The target is the glutaredoxin domain of monothiol glutaredoxin-S11 from Oryza sativa subsp. japonica: KERLESLVNFSTVMAFIKGTPEEPKCGFSGKLVHILKQEKIPFSSFDILTDDEVRQGLKLLSNWPSYPQLYINGELVGGSDIVMEMHKSGELKKVLSEKGIVA

The starting antibody Fv, numbered sequentially along each chain, is: VH: QVQLVQSGAEVKKPGSSVKVSCKASGYTFTDYGISWVRQAPGQGLEYLGIILIFAGMMNYNEKFKGRVTITADKSTSTAYMELSSLRSEDTAVYYCARTSYGTLGRSYAFDVWGQGTMVTVSS VL: DVVMTQSPLSLPVTLGQPASISCRSSQSLLQSNGITRLYWFQQRPGQSPRRLIYEVSNRDSGVPDRFSGSGSGTDFTLKISRVEAEDVGVYYCMQESNFRFTFGQGTKLEIK

Predicted starting complex, target first:
């Protein structure tokens, strides 16, 4: 529990993905990473394939059954689908601007 | 009892590197992070960075990014801080300190400190 | 980055008298979860820093009750109700956000 809270709050934008930003292991994780890089959003990531306790624990903590998961200031934004929709609509950039993360 | 014991004083020349160790005892090493802070003679405290032991994730003060590397060895319960390309301005006492988030989002930042390691950089 | 500004930087006090140290942040430290990660540390001459107060007002174990912390938002205060000889040293406030820590400049407390 303390480990999960530390990870979720590790940086302002925190992504839990399958693989790494350099080598995503899942198409949905790849799409999330691509959006973050395209928008030049600084972020940290954790590869949930490396730790099953984290993988299962975050599903319970967030009440969100799948990966990737994106957190901003320790609050779940959503998975790949939600983040992609927010990106297309401009809402993602608006939220991050309001939080001072991007211009 | 919780303790952080650091390696001994170092004298270094400009341009070289120093690696300071911080050995933890009295608690589960992987349940916390280890942060590093320095204090130049007569000056205040300056944060360098942290490692979350269980995750192997590091966060560095941007001022030192590229020169500071923080690592840990779980088998010996020891964290390390390496500072490269040393300058005379890097002369300071370097401290390690224990840091973690507590239950319900509370922080246990810097609740235990090491004794400090004097690093002197001179030609 | 969040800048922490302490005042005064030098604080001479008569034994038995109260002391008050101010700490101001460049932006609000209140997080969305209602927590304010503001800490106070004491560094006695020749020693490592020691945490006194965590999360604005909570005293660490073994810290005398003459020490108290208060404040919110951007303004915080450490008070010592009656200064004793062993209180000589430098006091630092510190904030934390996402494992990024910044310290105030320090306030040197001395006995007159």
């Amino acid at each position: 529990k303390e480990r999960l809270e530390s990870l979720v709050n590790f940086s302002t934008v925190m992504a839990f993905i399958k693989g790494t930003p350099e080598e995503p292991k899942c198409g949905f994780s790849g799409k999330l990473v691509h959006i973050l890089k395209q928008e030049k959003i600084p972020f940290s990531s954790f590869d949930i394939l490396t730790d099953d306790e984290v993988r299962q624990g975050l599903k319970l903590l967030s009440n969100w059954p799948s990966y990737p998961q994106l957190y901003i200031n320790g609050e779940l934004v959503g998975g790949s689908d939600i983040v992609m929709e927010m990106h297309k609509s401009g809402e993602l950039k608006k939220v991050l601007s309001e939080k001072g993360i991007v211009a | 009892q919780v303790q952080l014991v650091q390696s001994g004083a170092e004298v270094k020349k400009p341009g070289s590197s120093v690696k300071v160790s911080c050995k933890a005892s009295g608690y589960t090493f992987t349940d916390y992070g280890i942060s590093w802070v320095r204090q130049a003679p007569g000056q205040g405290l300056e944060y360098l960075g942290i490692i979350l032991i269980f995750a192997g994730m590091m966060n560095y003060n941007e001022k030192f990014k590229g020169r500071v590397t923080i690592t840990a060895d779980k088998s010996t319960s020891t964290a390390y801080m390496e500072l490269s390309s040393l300058r005379s301005e890097d002369t300071a006492v370097y401290y390690c300190a224990r840091t973690s988030y507590g239950t319900l989002g509370r922080s246990y930042a810097f609740d235990v400190w090491g004794q400090g390691t004097m690093v002197t950089v001179s030609s | 980055d969040v800048v922490m500004t302490q005042s005064p930087l030098s604080l001479p006090v008569t034994l038995g008298q109260p002391a008050s140290i101010s700490c101001r942040s460049s932006q609000s430290l209140l997080q969305s979860n209602g927590i304010t990660r503001l800490y106070w540390f004491q560094q006695r001459p020749g020693q490592s820093p020691r945490r006194l107060i965590y999360e604005v007002s909570n005293r660490d174990s073994g810290v005398p009750d003459r020490f108290s912390g208060s404040g919110s938002g951007t303004d915080f205060t450490l008070k010592i109700s009656r200064v004793e000889a062993e209180d000589v040293g430098v006091y630092y406030c510190m904030q934390e956000s996402n494992f990024r820590f910044t310290f105030g400049q320090g306030t040197k407390l001395e006995i007159k």

Every structure and binding outcome here is predicted, and none has been measured.

If heavy-chain G102W and T103N are made, the antibody is predicted to bind far worse. In the starting design, our first incumbent, heavy-chain G102 grazes target E2 and E5, and heavy-chain T103 hydrogen-bonds to target E2. The variant has no reliable pose. Tryptophan may crowd a loop that needs glycine's small size, though either mutation could be responsible.

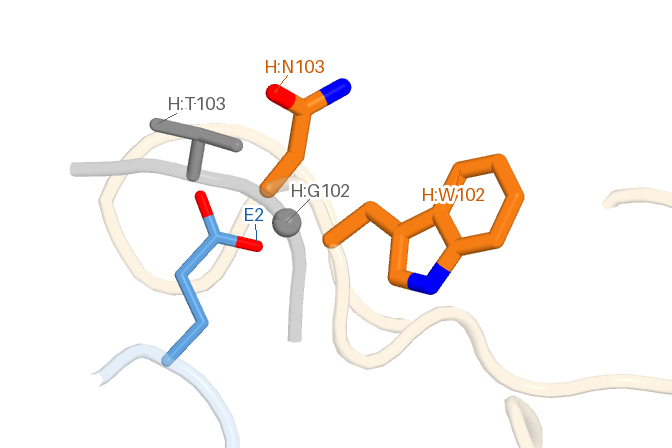
Heavy-chain G102W and T103N near target E2, with the incumbent overlaid on the new pose, old side chains gray, new ones orange and target residues blue. Dashes in these pictures mark polar contacts in a single prediction; the discussion ignores those that don't recur across predictions.

Swap in heavy-chain M57V and M58F, and predicted binding ends up about the same. Heavy-chain M57 rests against target F10 and M14, whereas valine meets target L7 and F10. Heavy-chain position 58 only brushes F10 either way. New packing elsewhere may offset the loss of hydrogen bonds to target E2 and E5. The incumbent stays.

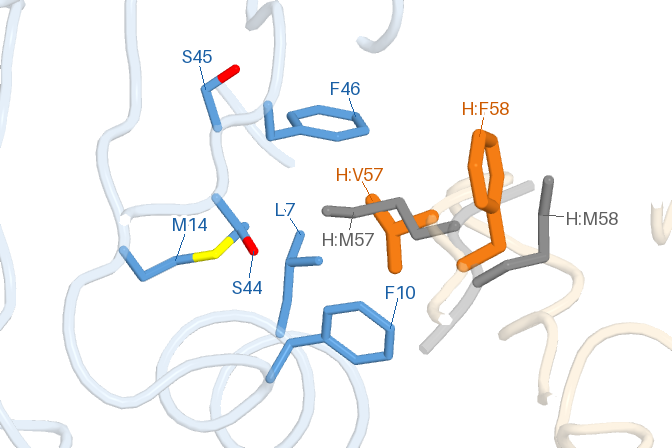
Heavy-chain M57V and M58F with target L7, F10, M14 and F46.

For heavy-chain Y101L, G102K and T103E with light-chain N98M, the predicted effect on binding is unfavorable. In the incumbent, heavy-chain Y101 lies against target S6, and light-chain N98 hydrogen-bonds to the backbone of target N9. The variant cannot be placed confidently and is dropped. Methionine lacks asparagine's polar amide, and glutamate at heavy-chain 103 could repel target E2, but these are only possible causes.

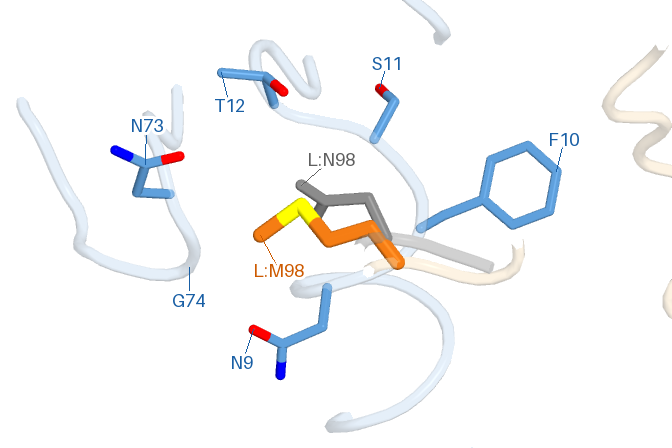
Light-chain N98M with target N9, S11, T12 and N73.

Pairing heavy-chain Y101L with light-chain F101Y seems to help predicted binding. Where heavy-chain Y101 meets target S6, leucine fits against E2, R3 and S6 along the target helix. Heavy-chain T103 exchanges its hydrogen bond to target E2 for a backbone hydrogen bond to target E5. The smaller leucine may let the loop settle more comfortably. Light-chain 101 has no steady target contact before or after, but could act indirectly. This variant becomes the incumbent.

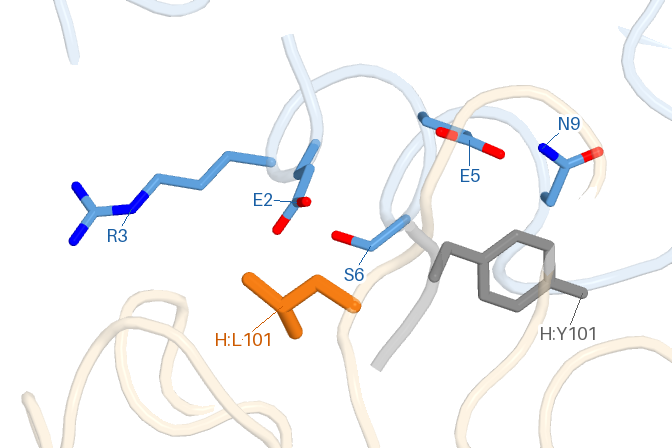
Heavy-chain Y101L with target E2, R3, E5 and S6.

With heavy-chain M58K and L104S plus light-chain N98H and F99Y, predicted binding stays about level. The incumbent's light-chain N98 hydrogen-bonds to target T12 as well as the N9 backbone. Histidine keeps the N9 bond, lies against target S11 and T12, and bonds to target N73. Light-chain Y99 adds target N9 to its contacts with S6 and F10. Heavy-chain S104 gains a backbone hydrogen bond to target E5, while heavy-chain K58 only skims target F10. Losses may cancel these gains: heavy-chain L101 leaves target E2 and R3, and heavy-chain T103 loses its bond to target E5. The incumbent holds.

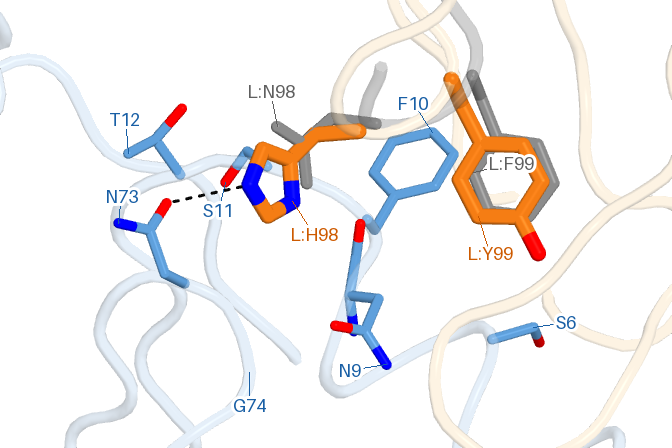
Light-chain N98H and F99Y with target S6, N9, F10, T12 and N73.

If only heavy-chain L104S and light-chain N98H are made, the antibody is expected to bind worse than the incumbent. The serine again bonds through its backbone to target E5, and the same helix contacts are lost. This time the histidine touches target N9, S11 and T12 without replacing asparagine's hydrogen bonds. The pair is set aside, and comparison with the previous variant suggests that heavy-chain M58K, light-chain F99Y or both compensate for its cost.

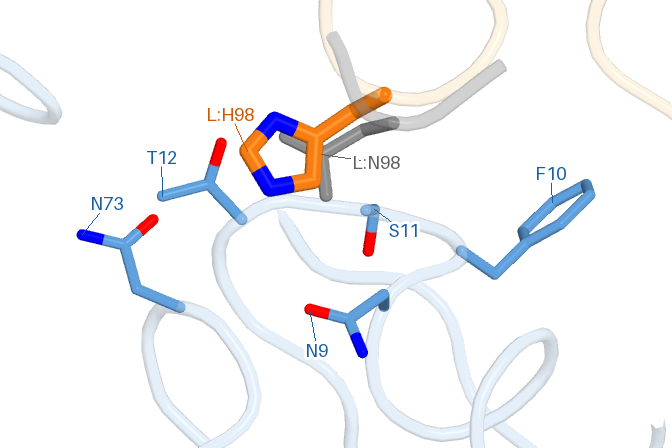
Light-chain N98H with target N9, S11, T12 and N73.

Swap in heavy-chain M57S and light-chain N98L, and the antibody ends up a far weaker predicted binder. The incumbent's heavy-chain M57 covers target F10 and F46, aromatic rings that a short, polar serine would suit poorly. Leucine, meanwhile, cannot make the side-chain hydrogen bonds of light-chain N98. Both explanations are plausible, but there is no trustworthy pose to check them against.

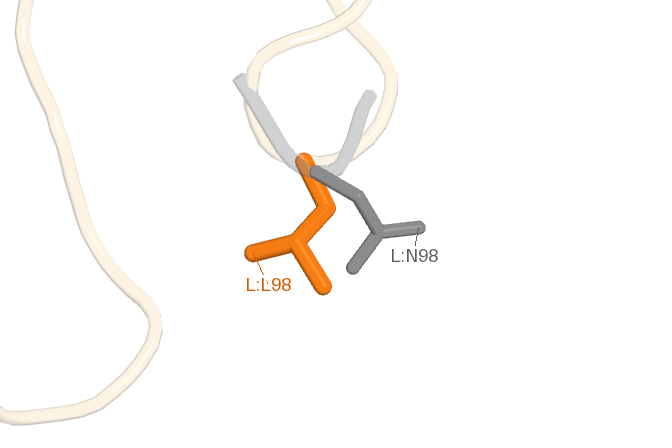
Light-chain N98L, with the incumbent overlaid on the new pose and no target residue near enough to draw.

For heavy-chain M57W with light-chain S32N, the computed effect is strongly unfavorable. Light-chain S32 only grazes target N73 and E75 in the incumbent, while heavy-chain M57 sits on the target's aromatic patch. Tryptophan is hydrophobic too, but may be too bulky and rigid to replace methionine there. No dependable pose emerges, and neither mutation is kept.

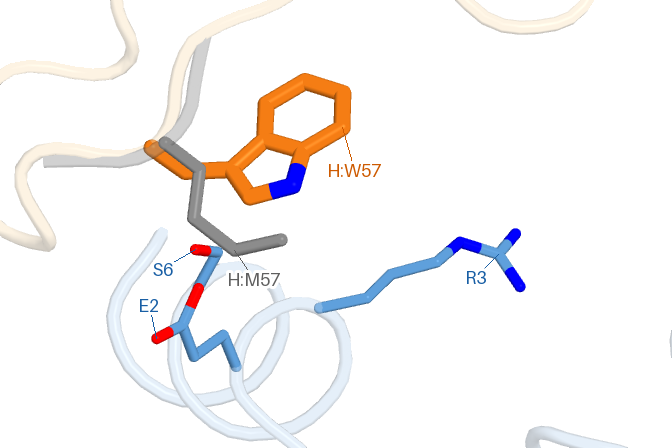
Heavy-chain M57W with target E2, R3 and S6, the incumbent overlaid on the new pose.

Combining heavy-chain F54I and G102K seems to hurt predicted binding badly. Heavy-chain F54 normally lies against target R3 and L7, and isoleucine may not reproduce its broad, flat surface. Lysine looks attractive near target E2 and E5, yet the variant finds no convincing pose. Every variant replacing heavy-chain G102 has lost ground, suggesting that the loop needs glycine, although each also carries other mutations.

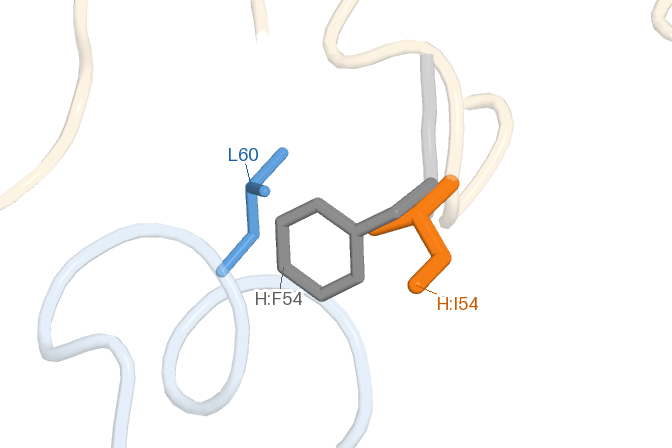
Heavy-chain F54I with target L60, the incumbent overlaid on the new pose.

With heavy-chain N59Y and light-chain N98D, predicted binding goes down sharply. Heavy-chain N59 touches target F10 in the incumbent, where a larger ring may not fit. Aspartate resembles light-chain N98 in shape, but adds a charge and cannot donate a side-chain hydrogen bond, which could matter beside target N9 and T12. The new pose is too uncertain to tell.

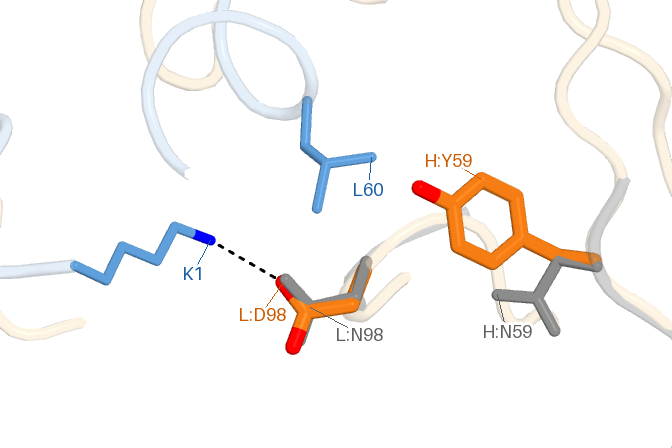
Heavy-chain N59Y and light-chain N98D with target K1 and L60, the incumbent overlaid on the new pose.

If heavy-chain D31Y, L52W and F54E are made along with light-chain N98L, the antibody is predicted to bind far worse. These mutations remove the charge that heavy-chain D31 uses in a salt bridge to target R3, enlarge a residue resting on target F10, put a charge beside hydrophobic target L7, and remove the light-chain amide. With so much altered and no reliable pose, the loss cannot be assigned to any one.

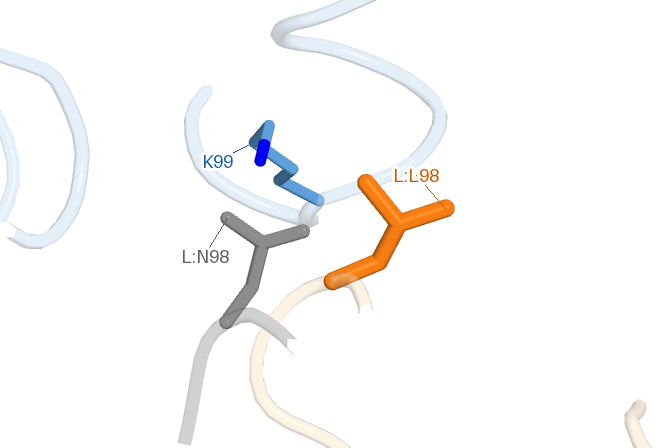
Light-chain N98L with target K99, the incumbent overlaid on the new pose.

Swap in heavy-chain D31S, M57L and L101R with light-chain N98G, and modelled binding ends up far weaker. Again, the side chains that pair with target R3 and hydrogen-bond to target N9 and T12 are gone. Arginine at heavy-chain 101 might also repel R3, and leucine may fit target F10 and F46 differently from methionine. The new contacts cannot be established, and the incumbent remains.

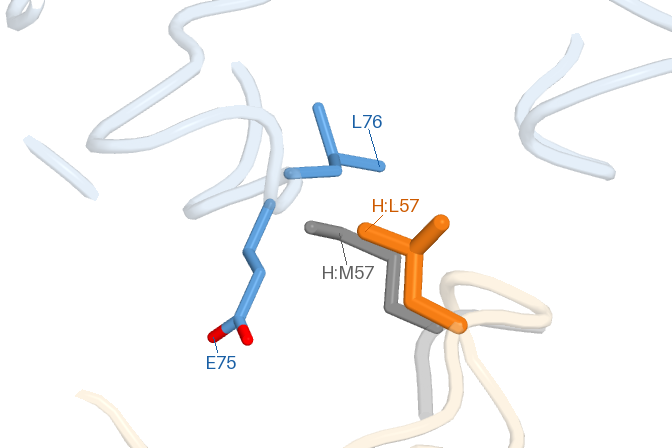
Heavy-chain M57L with target E75 and L76, the incumbent overlaid on the new pose.

For heavy-chain L52V with light-chain F99Q, the expected effect on binding is very unfavorable. Both original residues press against target F10, and light-chain F99 also meets target S6. Shortening one and making the other polar probably weakens the hydrophobic enclosure of F10, though the variant gives no firm pose to confirm this.

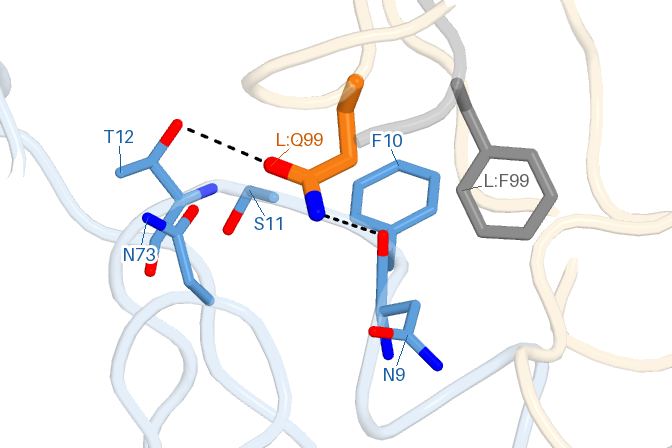
Light-chain F99Q with target N9, F10 and S11, the incumbent overlaid on the new pose.

The heavy-chain T30D and L52M pair seems to hurt predicted binding greatly. In the incumbent, heavy-chain T30 hydrogen-bonds to target R3, and heavy-chain L52 contacts target F10. An acid beside arginine and a methionine beside phenylalanine both sound reasonable, yet the variant cannot be positioned reliably. The contacts do not explain this result.

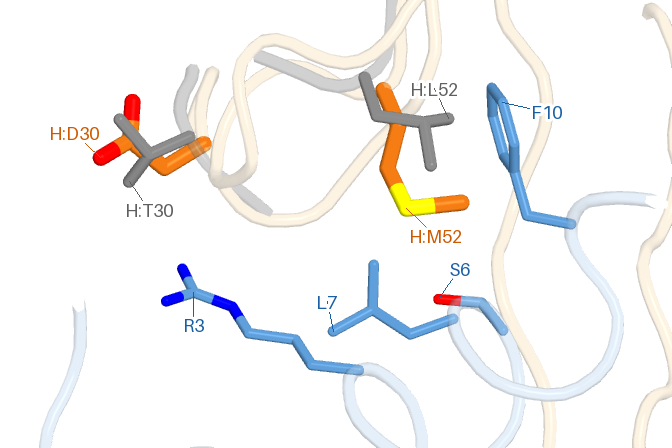
Heavy-chain T30D and L52M with target R3, S6, L7 and F10.

With heavy-chain G33A and Y108T plus light-chain N98H and F99Y, predicted binding goes up. Light-chain H98 gives up asparagine's hydrogen bonds but spreads across target N9, S11, T12 and N73. Light-chain Y99 keeps an aromatic ring against target S6 and F10 and also reaches N9. Heavy-chain T103 loses its backbone bond to target E5. Neither mutated heavy-chain position contacts the target steadily, before or after, so any contribution is probably through loop shape. All four mutations pass into the new incumbent.

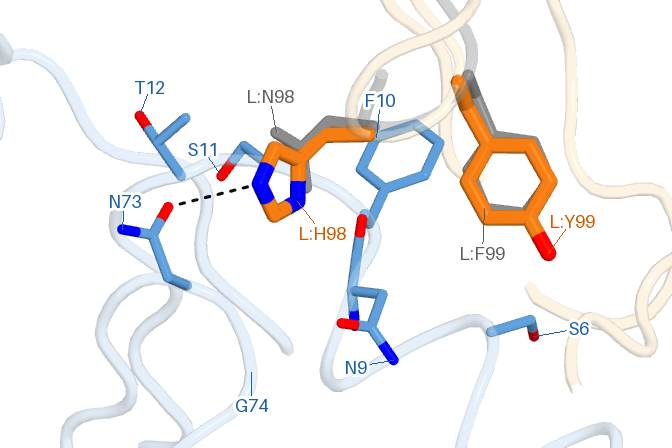
Light-chain N98H and F99Y with target S6, N9, F10, S11, T12 and N73.

If heavy-chain T99A and L101Y are made, the antibody is expected to bind worse. Heavy-chain L101 now rests only on target S6, and the restored tyrosine reaches target E2 and R3 too. Heavy-chain T103 also gains hydrogen bonds to target E5. However, heavy-chain M57 loses target F46, and light-chain H98 and Y99 lose target N73 and N9, respectively. Closer contact with the helix may cost the fit elsewhere, or heavy-chain T99A may act indirectly, as that position has no steady target contact. The incumbent is unchanged.

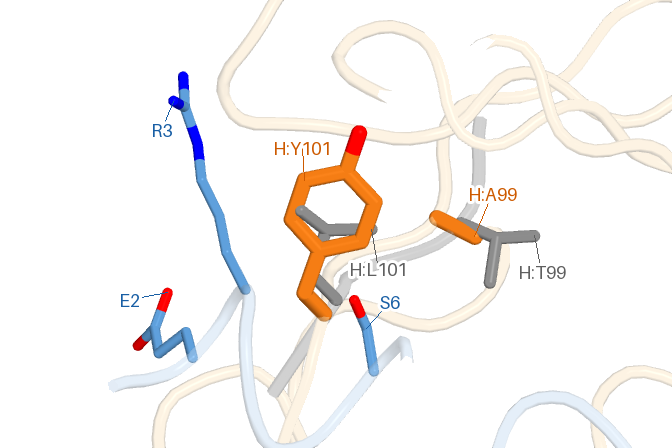
Heavy-chain T99A and L101Y with target E2, R3 and S6.

Swap in heavy-chain M58K and L104S, and the antibody ends up a stronger predicted binder. Heavy-chain L104 only brushes target E5, whereas serine makes a backbone hydrogen bond to it, perhaps by letting the loop shift. Heavy-chain position 58 still just grazes target F10. Elsewhere, heavy-chain I50 closes onto F10, and light-chain R100 gains a hydrogen bond to target S11. Both mutations are kept. The earlier variant combining this pair with light-chain N98H and F99Y merely tied its incumbent and differs only in lacking heavy-chain G33A and Y108T, so one or both of those appear to matter.

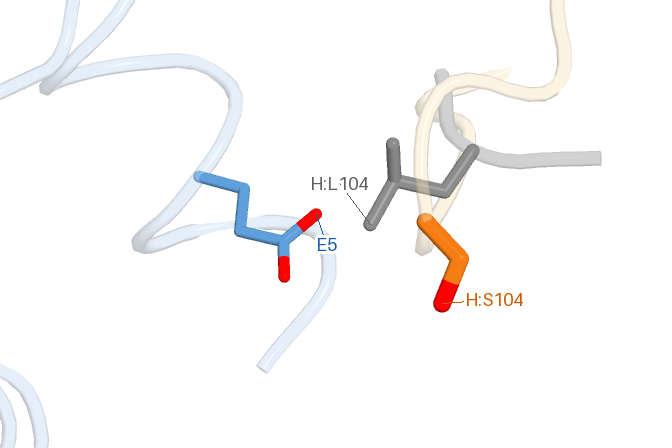
Heavy-chain L104S with target E5.

This last incumbent is the best design overall, predicted to bind far better than the start, with moderate confidence in its interface. It carries heavy-chain G33A, M58K, Y101L, L104S and Y108T, and light-chain N98H, F99Y and F101Y.

Its sequence is: VH: QVQLVQSGAEVKKPGSSVKVSCKASGYTFTDYAISWVRQAPGQGLEYLGIILIFAGMKNYNEKFKGRVTITADKSTSTAYMELSSLRSEDTAVYYCARTSLGTSGRSTAFDVWGQGTMVTVSS VL: DVVMTQSPLSLPVTLGQPASISCRSSQSLLQSNGITRLYWFQQRPGQSPRRLIYEVSNRDSGVPDRFSGSGSGTDFTLKISRVEAEDVGVYYCMQESHYRYTFGQGTKLEIK

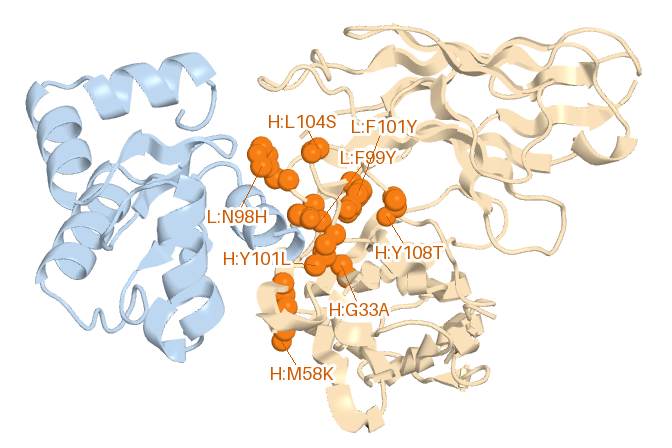
The final complex, with the target pale blue, the antibody pale orange and side chains that differ from the start as orange spheres.

The predictions favor a snug, largely hydrophobic enclosure for target F10, built from heavy-chain I50, L52, M57 and N59 and an aromatic residue at light-chain 99. Valine appears tolerable at heavy-chain 57, whereas variants with serine, leucine or tryptophan there fare badly. Along the target helix, the favored designs hold R3 with the hydroxyl of heavy-chain T30, the acid of D31 and the ring of F54, which also covers target L7. They keep leucine at heavy-chain 101 against target S6, followed by glycine and threonine near target E2.

Histidine at light-chain 98, facing the target's loops, and serine at heavy-chain 104, beside target E5, are favored only in the right company, which includes residues outside the interface. The predictions argue against nonpolar or acidic replacements at light-chain 98, large side chains at heavy-chain 102, and disturbing heavy-chain L52 or the grip of heavy-chain T30, D31 and F54 on target R3. Because every variant changes several residues, these preferences are firmer for combinations than for any single mutation.